Researcher: One lysine near the end of a target helix lies between two loops of the nanobody in the starting model. The target is a heme NO-binding domain-containing protein from Flavobacteriales, or possibly one domain of it.

The target sequence is: MKGVVFVEILEMVEEVFGMAKADEIIQGANLPHGGAYTAVGTYPHEEAVNILVSANKVTGVEIPVMLNQFGHHLFGVFAKGYPAFFEGMAHPFDLLEKVDDYIHIEVLKLYPDAQLPRFDHEREDNVLRLTYISPRQMSSLAEGLIEASAKHFNVPLDIQMRTLDSDGSRVLFILTSPK

The starting nanobody, numbered sequentially along its chain, is: DVQLVESGGGLVQAGGSLRLSCAASGFTFGFNWMYWGRQAPGKGREWVSGINVNGGLKAYASSVKGRFTISRDNAKNTLYLQMNNLKPEDTALYYCVKNKYGYLRIDFESDDFDYWGQGTQVTVSS

Structure prediction before any mutation:
Amino acid sequence: MKGVVFVEILEMVEEVFGMAKADEIIQGANLPHGGAYTAVGTYPHEEAVNILVSANKVTGVEIPVMLNQFGHHLFGVFAKGYPAFFEGMAHPFDLLEKVDDYIHIEVLKLYPDAQLPRFDHEREDNVLRLTYISPRQMSSLAEGLIEASAKHFNVPLDIQMRTLDSDGSRVLFILTSPK
Amino acid sequence: DVQLVESGGGLVQAGGSLRLSCAASGFTFGFNWMYWGRQAPGKGREWVSGINVNGGLKAYASSVKGRFTISRDNAKNTLYLQMNNLKPEDTALYYCVKNKYGYLRIDFESDDFDYWGQGTQVTVSS
């Protein structure tokens, strides 16, 4: 996992919990280098898990809640860094239909070793059915990204989630836009 | 103008229950994490609970987890806190809170917490 991901995780932790709690979380995560990440470095995925587990122990905030917030954080980073990508889009469905074919391609150019979920989509009128498919159980991150897209375009979405497998590797998002 | 109006506080004996409500207006309620905070006499403001935009994700301070339940009704622009098994240490002025950006935040000393209601008093007698 690239160091820039860890930099963003730690930035999110500081924004959510404040500097004092963030220091306590980092210390409790028992990181080999004390949380000193470089953007170009490569670090074990387990260190991200250790940060989130420490945050849960220190604050009581559950990991799915933090993953949801990280989705909002990453959306903000993407929107700020790549504003031209949103040109010609007026609705969150314009973006969400292009996740696999466009957003993931751009992410892989920056991070060739990224392990990204797949999203199948089906649109009918004002309803978008978005199927999250990944062996990683991070549907709460995907939910955060969806919520942030709705806010970015100022279009409230009704979001229903259905777990399709017992292990959470397949999750259906039923997104309903106002008519 | 953002308005947050709390109600439902009162005097209750230890072990009792109360349900707080917050009527919200002046912003898009369904785009915002919403929070309950509290301030006990002579203490700083304390984060109590937060709820995400659609109500599917909830967070609690360890001191209230298992006893308090946050909920929201986006159709009515209303935030709720069900408080069960109340203890004297729960005595405080309880606030409905929104931050500036709508993101999850639990550091109430941060400049990001711009909007607080007037508060509703909860007093738990032993």
């Amino acid at each position: 996992m690239k160091g820039v991901v860890f930099v963003e995780i730690l930035e999110m932790v500081e924004e959510v919990f404040g500097m004092a709690k963030a220091d306590e979380i980092i210390q409790g995560a028992n990181l080999p280098h004390g949380g000193a990440y470089t953007a170009v470095g490569t670090y074990p995925h387990e260190e991200a898990v250790n940060i989130l587990v420490s945050a849960n122990k220190v604050t009581g905030v559950e990991i799915p809640v933090m993953l949801n917030q990280f989705g909002h954080h990453l959306f903000g980073v993407f929107a700020k860094g790549y504003p031209a990508f949103f040109e010609g889009m007026a609705h969150p469905f314009d973006l969400l239909e292009k996740v696999d074919d466009y957003i993931h391609i751009e992410v892989l150019k920056l991070y060739p070793d990224a392990q990204l979920p797949r999203f199948d989509h089906e649109r009918e009128d004002n309803v978008l059915r978005l199927t999250y498919i990944s062996p990683r159980q991070m549907s709460s991150l995907a939910e955060g990204l969806i919520e942030a897209s709705a806010k970015h375009f100022n279009v409230p979405l009704d979001i229903q989630m259905r777990t399709l497998d017992s292990d959470g590797s397949r999750v259906l998002f039923i997104l309903t836009s106002p008519k | 103008d953002v308005q947050l109006v709390e109600s439902g506080g009162g005097l209750v004996q230890a072990g009792g229950s109360l349900r707080l409500s917050c009527a919200a207006s002046g912003f898009t309620f369904g785009f915002n994490w919403m929070y309950w905070g509290r301030q006990a006499p002579g203490k700083g403001r304390e984060w109590v609970s937060g709820i995400n935009v659609n109500g599917g994700l909830k967070a609690y301070a360890s001191s209230v987890k298992g006893r308090f339940t946050i909920s929201r009704d986006n159709a009515k622009n209303t935030l709720y806190l069900q408080m069960n098994n109340l203890k004297p240490e729960d005595t405080a002025l309880y606030y409905c809170v929104k931050n500036k950006y709508g993101y999850l935040r639990i550091d109430f000393e941060s400049d990001d917490f711009d909007y607080w209601g007037q508060g509703t008093q909860v007093t738990v007698s032993s």

Modeller: That is the target's Lys151, part of a site made largely of helices and loops. Every structure and binding effect here is computed, and none is measured. Each round is compared with the working design, the best sequence so far.

Researcher: What happens when the binder's Leu57 goes to Asn in CDR2, and Ile106 to Tyr in CDR3?

Modeller: Predicted affinity falls sharply. In the starting design, Leu57 rests on the target's Pro64, Val65 and Asn68. Ile106 lies against target Val16 and Phe17, with a main-chain hydrogen bond to Val16. The variant has no reliable docked position. Polar Asn may suit that mostly nonpolar patch poorly, but the two edits cannot be separated.

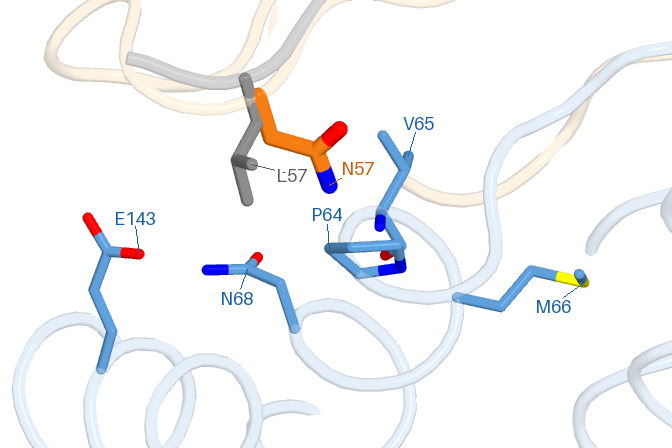
Leu57 to Asn, overlaid on the earlier design's pose near target Pro64, Val65 and Asn68, with the old side chain gray, the new one orange and target residues blue. Only one of the repeated predictions is pictured each time, with dashes for its possible hydrogen bonds; the text follows the consensus of the predictions, so the two can differ.

Researcher: How about Leu57 to Phe with Lys58 to Arg, both in CDR2?

Modeller: The pair is predicted to be very harmful. Lys58 only grazes the target's Val65, and Arg keeps its charge, so suspicion falls on the ring that replaces Leu57. It may be the wrong shape for the patch, though the binder's placement is too uncertain to show that.

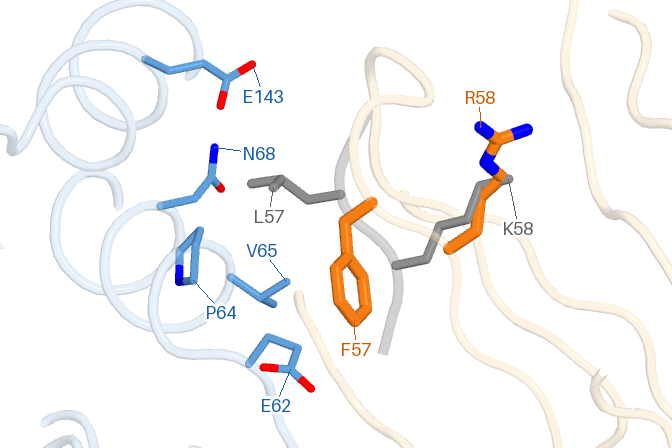
Leu57 to Phe and Lys58 to Arg, with target Glu62, Pro64, Val65 and Asn68.

Researcher: And Phe31 to Tyr in CDR1, together with Leu57 to Thr?

Modeller: That variant is predicted to bind far more weakly. Phe31 normally covers the target's Ala150, Lys151, Asn154, Val155 and Pro156. Tyr adds a hydroxyl there, while Thr shortens the side chain facing Val65. No dependable complex emerges, and either edit could be responsible.

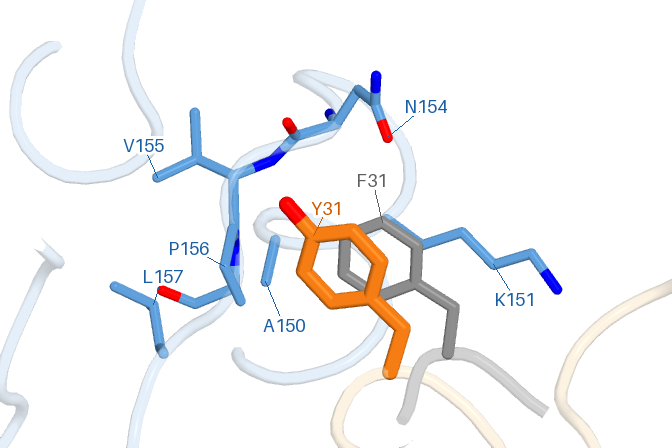
Phe31 to Tyr, with target Ala150, Lys151, Asn154, Val155 and Pro156.

Researcher: What does Glu109 to Asp do in CDR3?

Modeller: It is predicted to be harmless, with no real gain. Neither acid makes lasting contact with the target. Elsewhere, the binder's Asn54 trades a hydrogen bond to target Glu143 for packing against Ile159. The working design keeps Glu109.

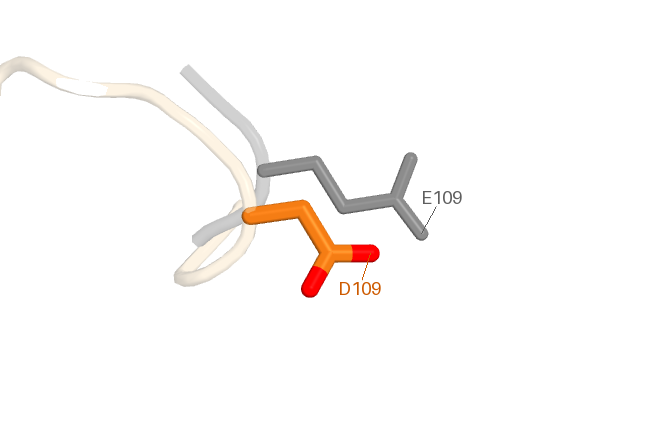
Glu109 to Asp, with no target residue close enough to be drawn.

Researcher: Staying in CDR3, what about Asp107 to Thr?

Modeller: Predicted affinity is about level. Asp sits against the target's Gly18, whereas Thr leans on neighbouring Phe17. The negative charge seems dispensable here, but the edit is not carried forward.

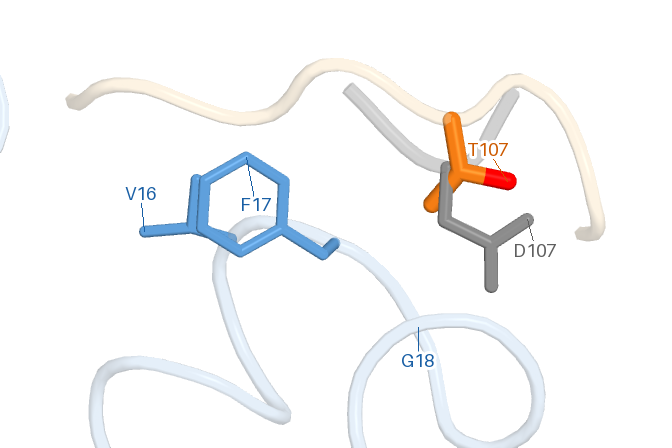
Asp107 to Thr, with target Val16, Phe17 and Gly18.

Researcher: How does Asn52 to Met fare in CDR2?

Modeller: Predicted affinity falls. Asn52 hydrogen-bonds to the target's Glu147, while Met simply lies against target Glu143. An amide can donate a hydrogen bond to a carboxylate and Met's side chain cannot, which probably contributes to the loss.

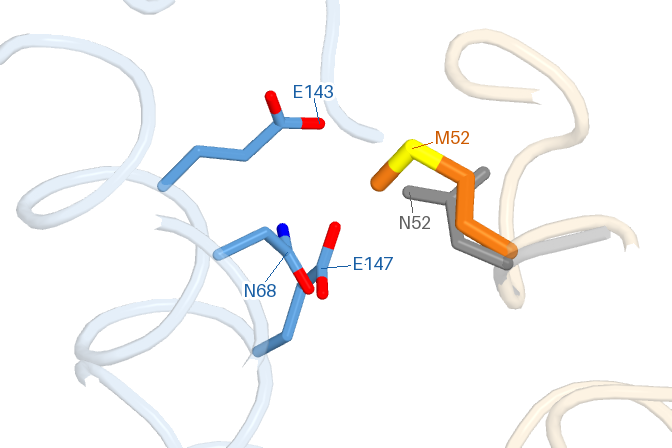
Asn52 to Met, with target Asn68, Glu143 and Glu147.

Researcher: And Asn52 to Tyr?

Modeller: This is predicted to be severely harmful. The bond to target Glu147 gives way to a model with no settled binding position. Tyr can donate a hydrogen bond too, so that ability alone seems insufficient. The position probably needs a side chain that is compact as well as polar.

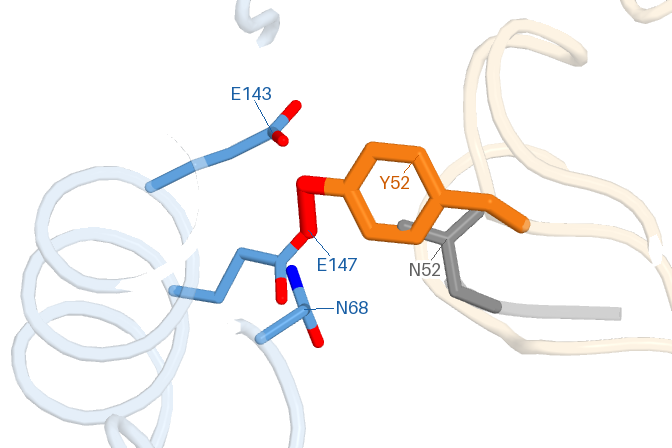
Asn52 to Tyr, with target Asn68, Glu143 and Glu147.

Researcher: What follows from Leu57 to Met with Ala59 to Gly, also in CDR2?

Modeller: Predicted affinity falls a long way. Gly removes the methyl group that touches the target's Val61, and Met replaces branched Leu with a more flexible chain. Both could loosen the packing, but the docking is too doubtful to tell. Leu57 stays, although none of these rounds changes it alone.

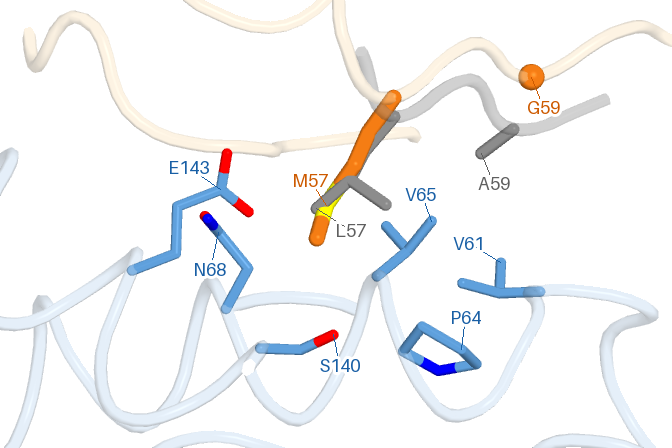
Leu57 to Met and Ala59 to Gly, with target Val61, Pro64, Val65 and Asn68.

Researcher: What about Ala59 to Arg on its own?

Modeller: The edit is predicted to be neutral. Where Ala touches target Val61, Arg lies along Val65 and forms a salt bridge with Glu62. However, the binder's framework Lys65 loses its own bridge to Glu62, so one cation apparently just replaces another.

Other binder contacts shift too. Tyr103 gains a hydrogen bond to target Glu15 as Arg105 stops packing there, Leu104 moves from Val16 to Val65, and Asn54 reaches Ile159. The working design retains Ala59.

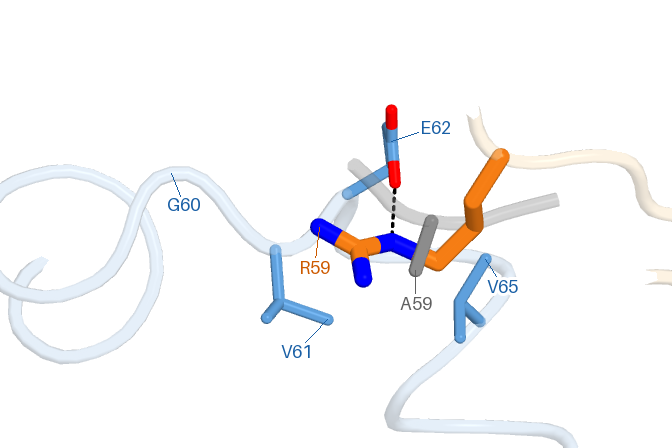
Ala59 to Arg, with target Gly60, Val61, Glu62 and Val65.

Researcher: What happens with Tyr101 to Ala and Glu109 to Asp together in CDR3?

Modeller: The variant is predicted to bind more tightly, and both edits enter the working design. Tyr101 hydrogen-bonds to the target's Lys151 through its backbone, whereas Ala only brushes that lysine. Position 109 remains out of steady contact. Since Glu109 to Asp makes little difference alone, removing the ring is the likely cause, though the contacts do not explain why.

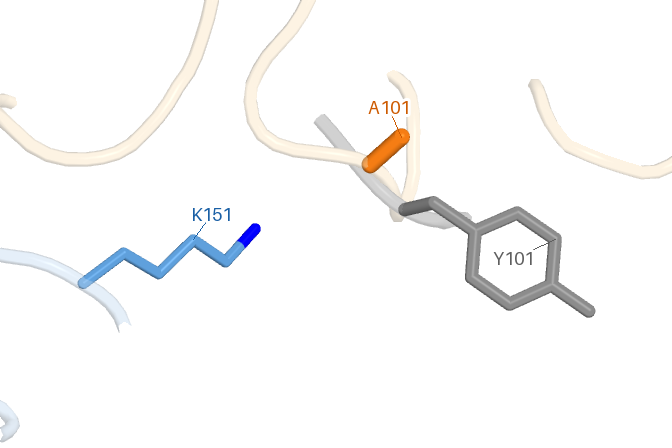
Tyr101 to Ala, with target Lys151.

Researcher: From there, what about Asn52 to Lys with Ala101 to Glu?

Modeller: Together they are predicted to be strongly harmful. The charges look complementary, with Lys near the target's Glu147 and Glu near its Lys151, yet no trustworthy arrangement of the two proteins results. A long Lys fits the idea that position 52 has little room, but Glu101 may share the blame.

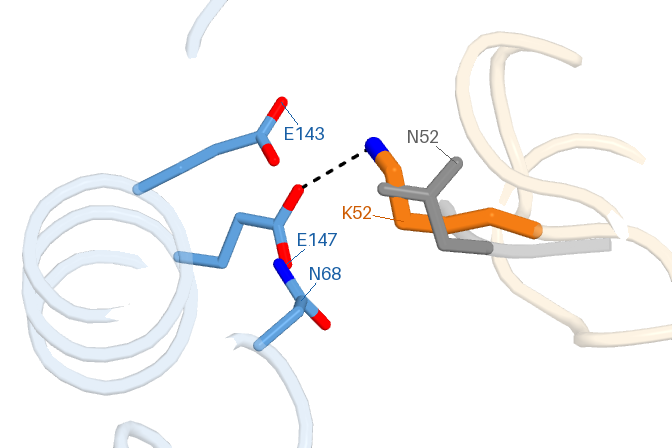
Asn52 to Lys, with target Asn68, Glu143 and Glu147.

Researcher: How does Gly102 to Asn do in CDR3?

Modeller: It is predicted to bind more weakly. Gly makes only glancing contact with the target's His72 and Lys151. Asn presses against Lys151, but the adjacent binder residue, Tyr103, comes off His72, while Asn54 picks up Ile159. Adding a side chain may disturb a loop shape that glycine permits.

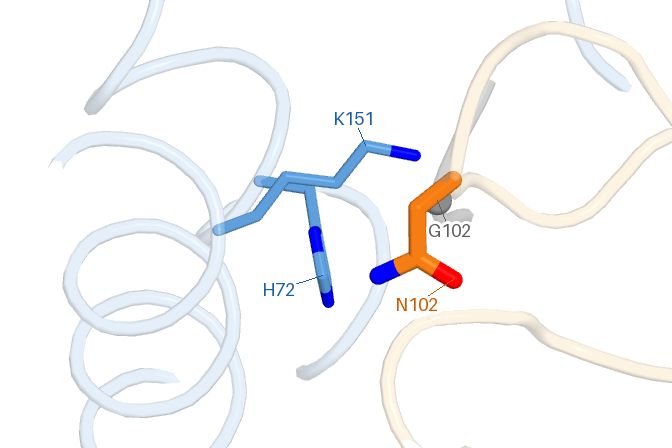
Gly102 to Asn, with target His72 and Lys151.

Researcher: And Leu104 to Phe with Asp114 to Ser, both in CDR3?

Modeller: Predicted affinity rises, and the working design takes both. Leu104 packs against the target's Val16 and has a backbone hydrogen bond to Gln69. Phe keeps these and also spreads over Val61, Val65 and Gln69, although the binder's Tyr103 slips off Gln69.

The larger ring plausibly covers this valine-rich surface better. Position 114 has no stable target contact before or after, but its contribution is not isolated.

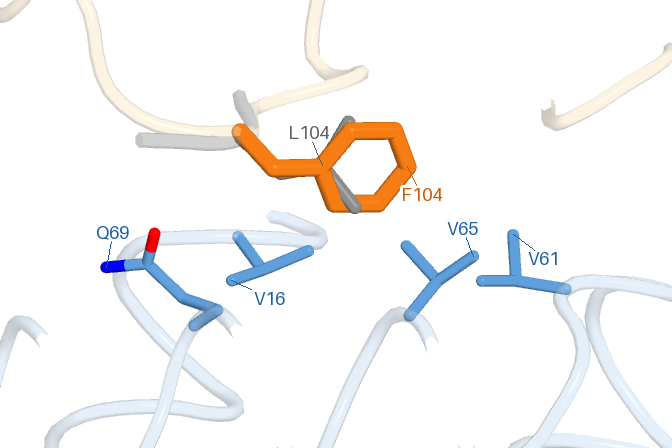
Leu104 to Phe, with target Val16, Val61, Val65 and Gln69.

Researcher: What does Ile106 to Trp do?

Modeller: Predicted affinity hardly moves. Trp preserves the main-chain bond to target Val16 and the packing on Phe17, and extends to Lys21, Thr59 and Val61. Meanwhile, the binder's Lys65 loses a hydrogen bond to the backbone of target Gly60. Bulk is evidently tolerated, but the wider contact brings no net benefit, so Ile106 stays.

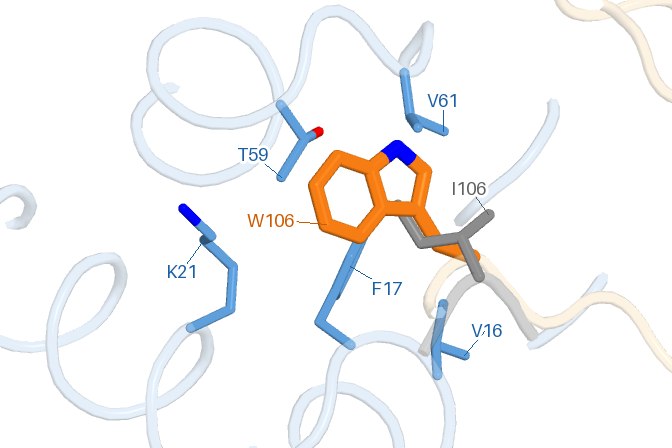
Ile106 to Trp, with target Val16, Phe17, Lys21, Thr59 and Val61.

Researcher: What about Phe31 to Thr in CDR1?

Modeller: That is predicted to be helpful, and it joins the working design. Thr still touches the target's Ala150, Lys151 and Pro156, but gives up Asn154 and Val155. Its neighbours move in: binder Thr28 hydrogen-bonds to Asn154 and rests on Pro156, and binder Asn32 hydrogen-bonds to Lys151. A backbone bond from Ala101 to Lys151, present in the preceding model, disappears. The smaller residue probably lets CDR1 settle closer.

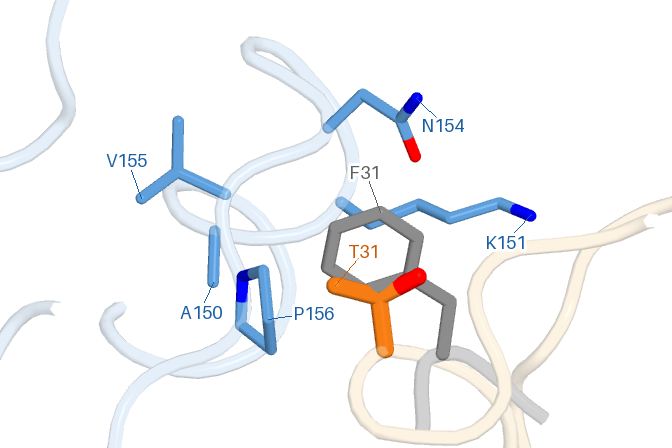
Phe31 to Thr, with target Ala150, Lys151, Asn154, Val155 and Pro156.

Researcher: Which design comes out best overall?

Modeller: The one carrying Phe31 to Thr, Tyr101 to Ala, Leu104 to Phe, Glu109 to Asp and Asp114 to Ser. It is predicted to bind far more tightly than the start, and its interface is modelled with confidence.

Its sequence is: DVQLVESGGGLVQAGGSLRLSCAASGFTFGTNWMYWGRQAPGKGREWVSGINVNGGLKAYASSVKGRFTISRDNAKNTLYLQMNNLKPEDTALYYCVKNKAGYFRIDFDSDDFSYWGQGTQVTVSS

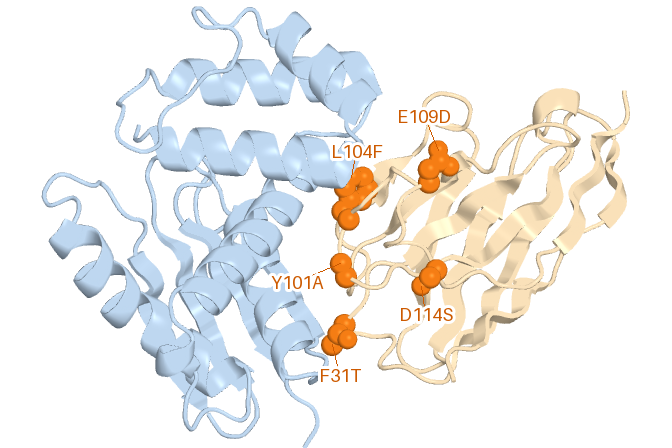
The whole final complex, with the target pale blue, the binder pale orange and side chains that differ from the start as orange spheres.

Researcher: So what does this target want from a binder?

Modeller: The predictions favor nonpolar cover for the target's valines and nearby Pro64, supplied by binder Trp33, Trp47, Leu57 and Phe104. They favor compact hydrogen-bond donors in CDR2, with Asn52 facing target Glu143 and Glu147, and Asn54 meeting the backbone of Leu157 and Ile159. Around target Lys151, they prefer small binder residues: Thr31, Ala101 and Gly102.

The favored design also pairs binder Arg105 with target Glu15, and binder Lys65 with target Glu62. Tyr103 rests on the target's His72, while positions 106 and 107 hold target Val16 through their backbones, which may explain why each accepts another side chain.

The predictions argue against a larger residue at 52 or an Asn at 102 and, less conclusively, against replacing Leu57. Extra bulk at 106 or another cation at 59 offers no predicted gain, so a new contact is best judged together with whatever it displaces.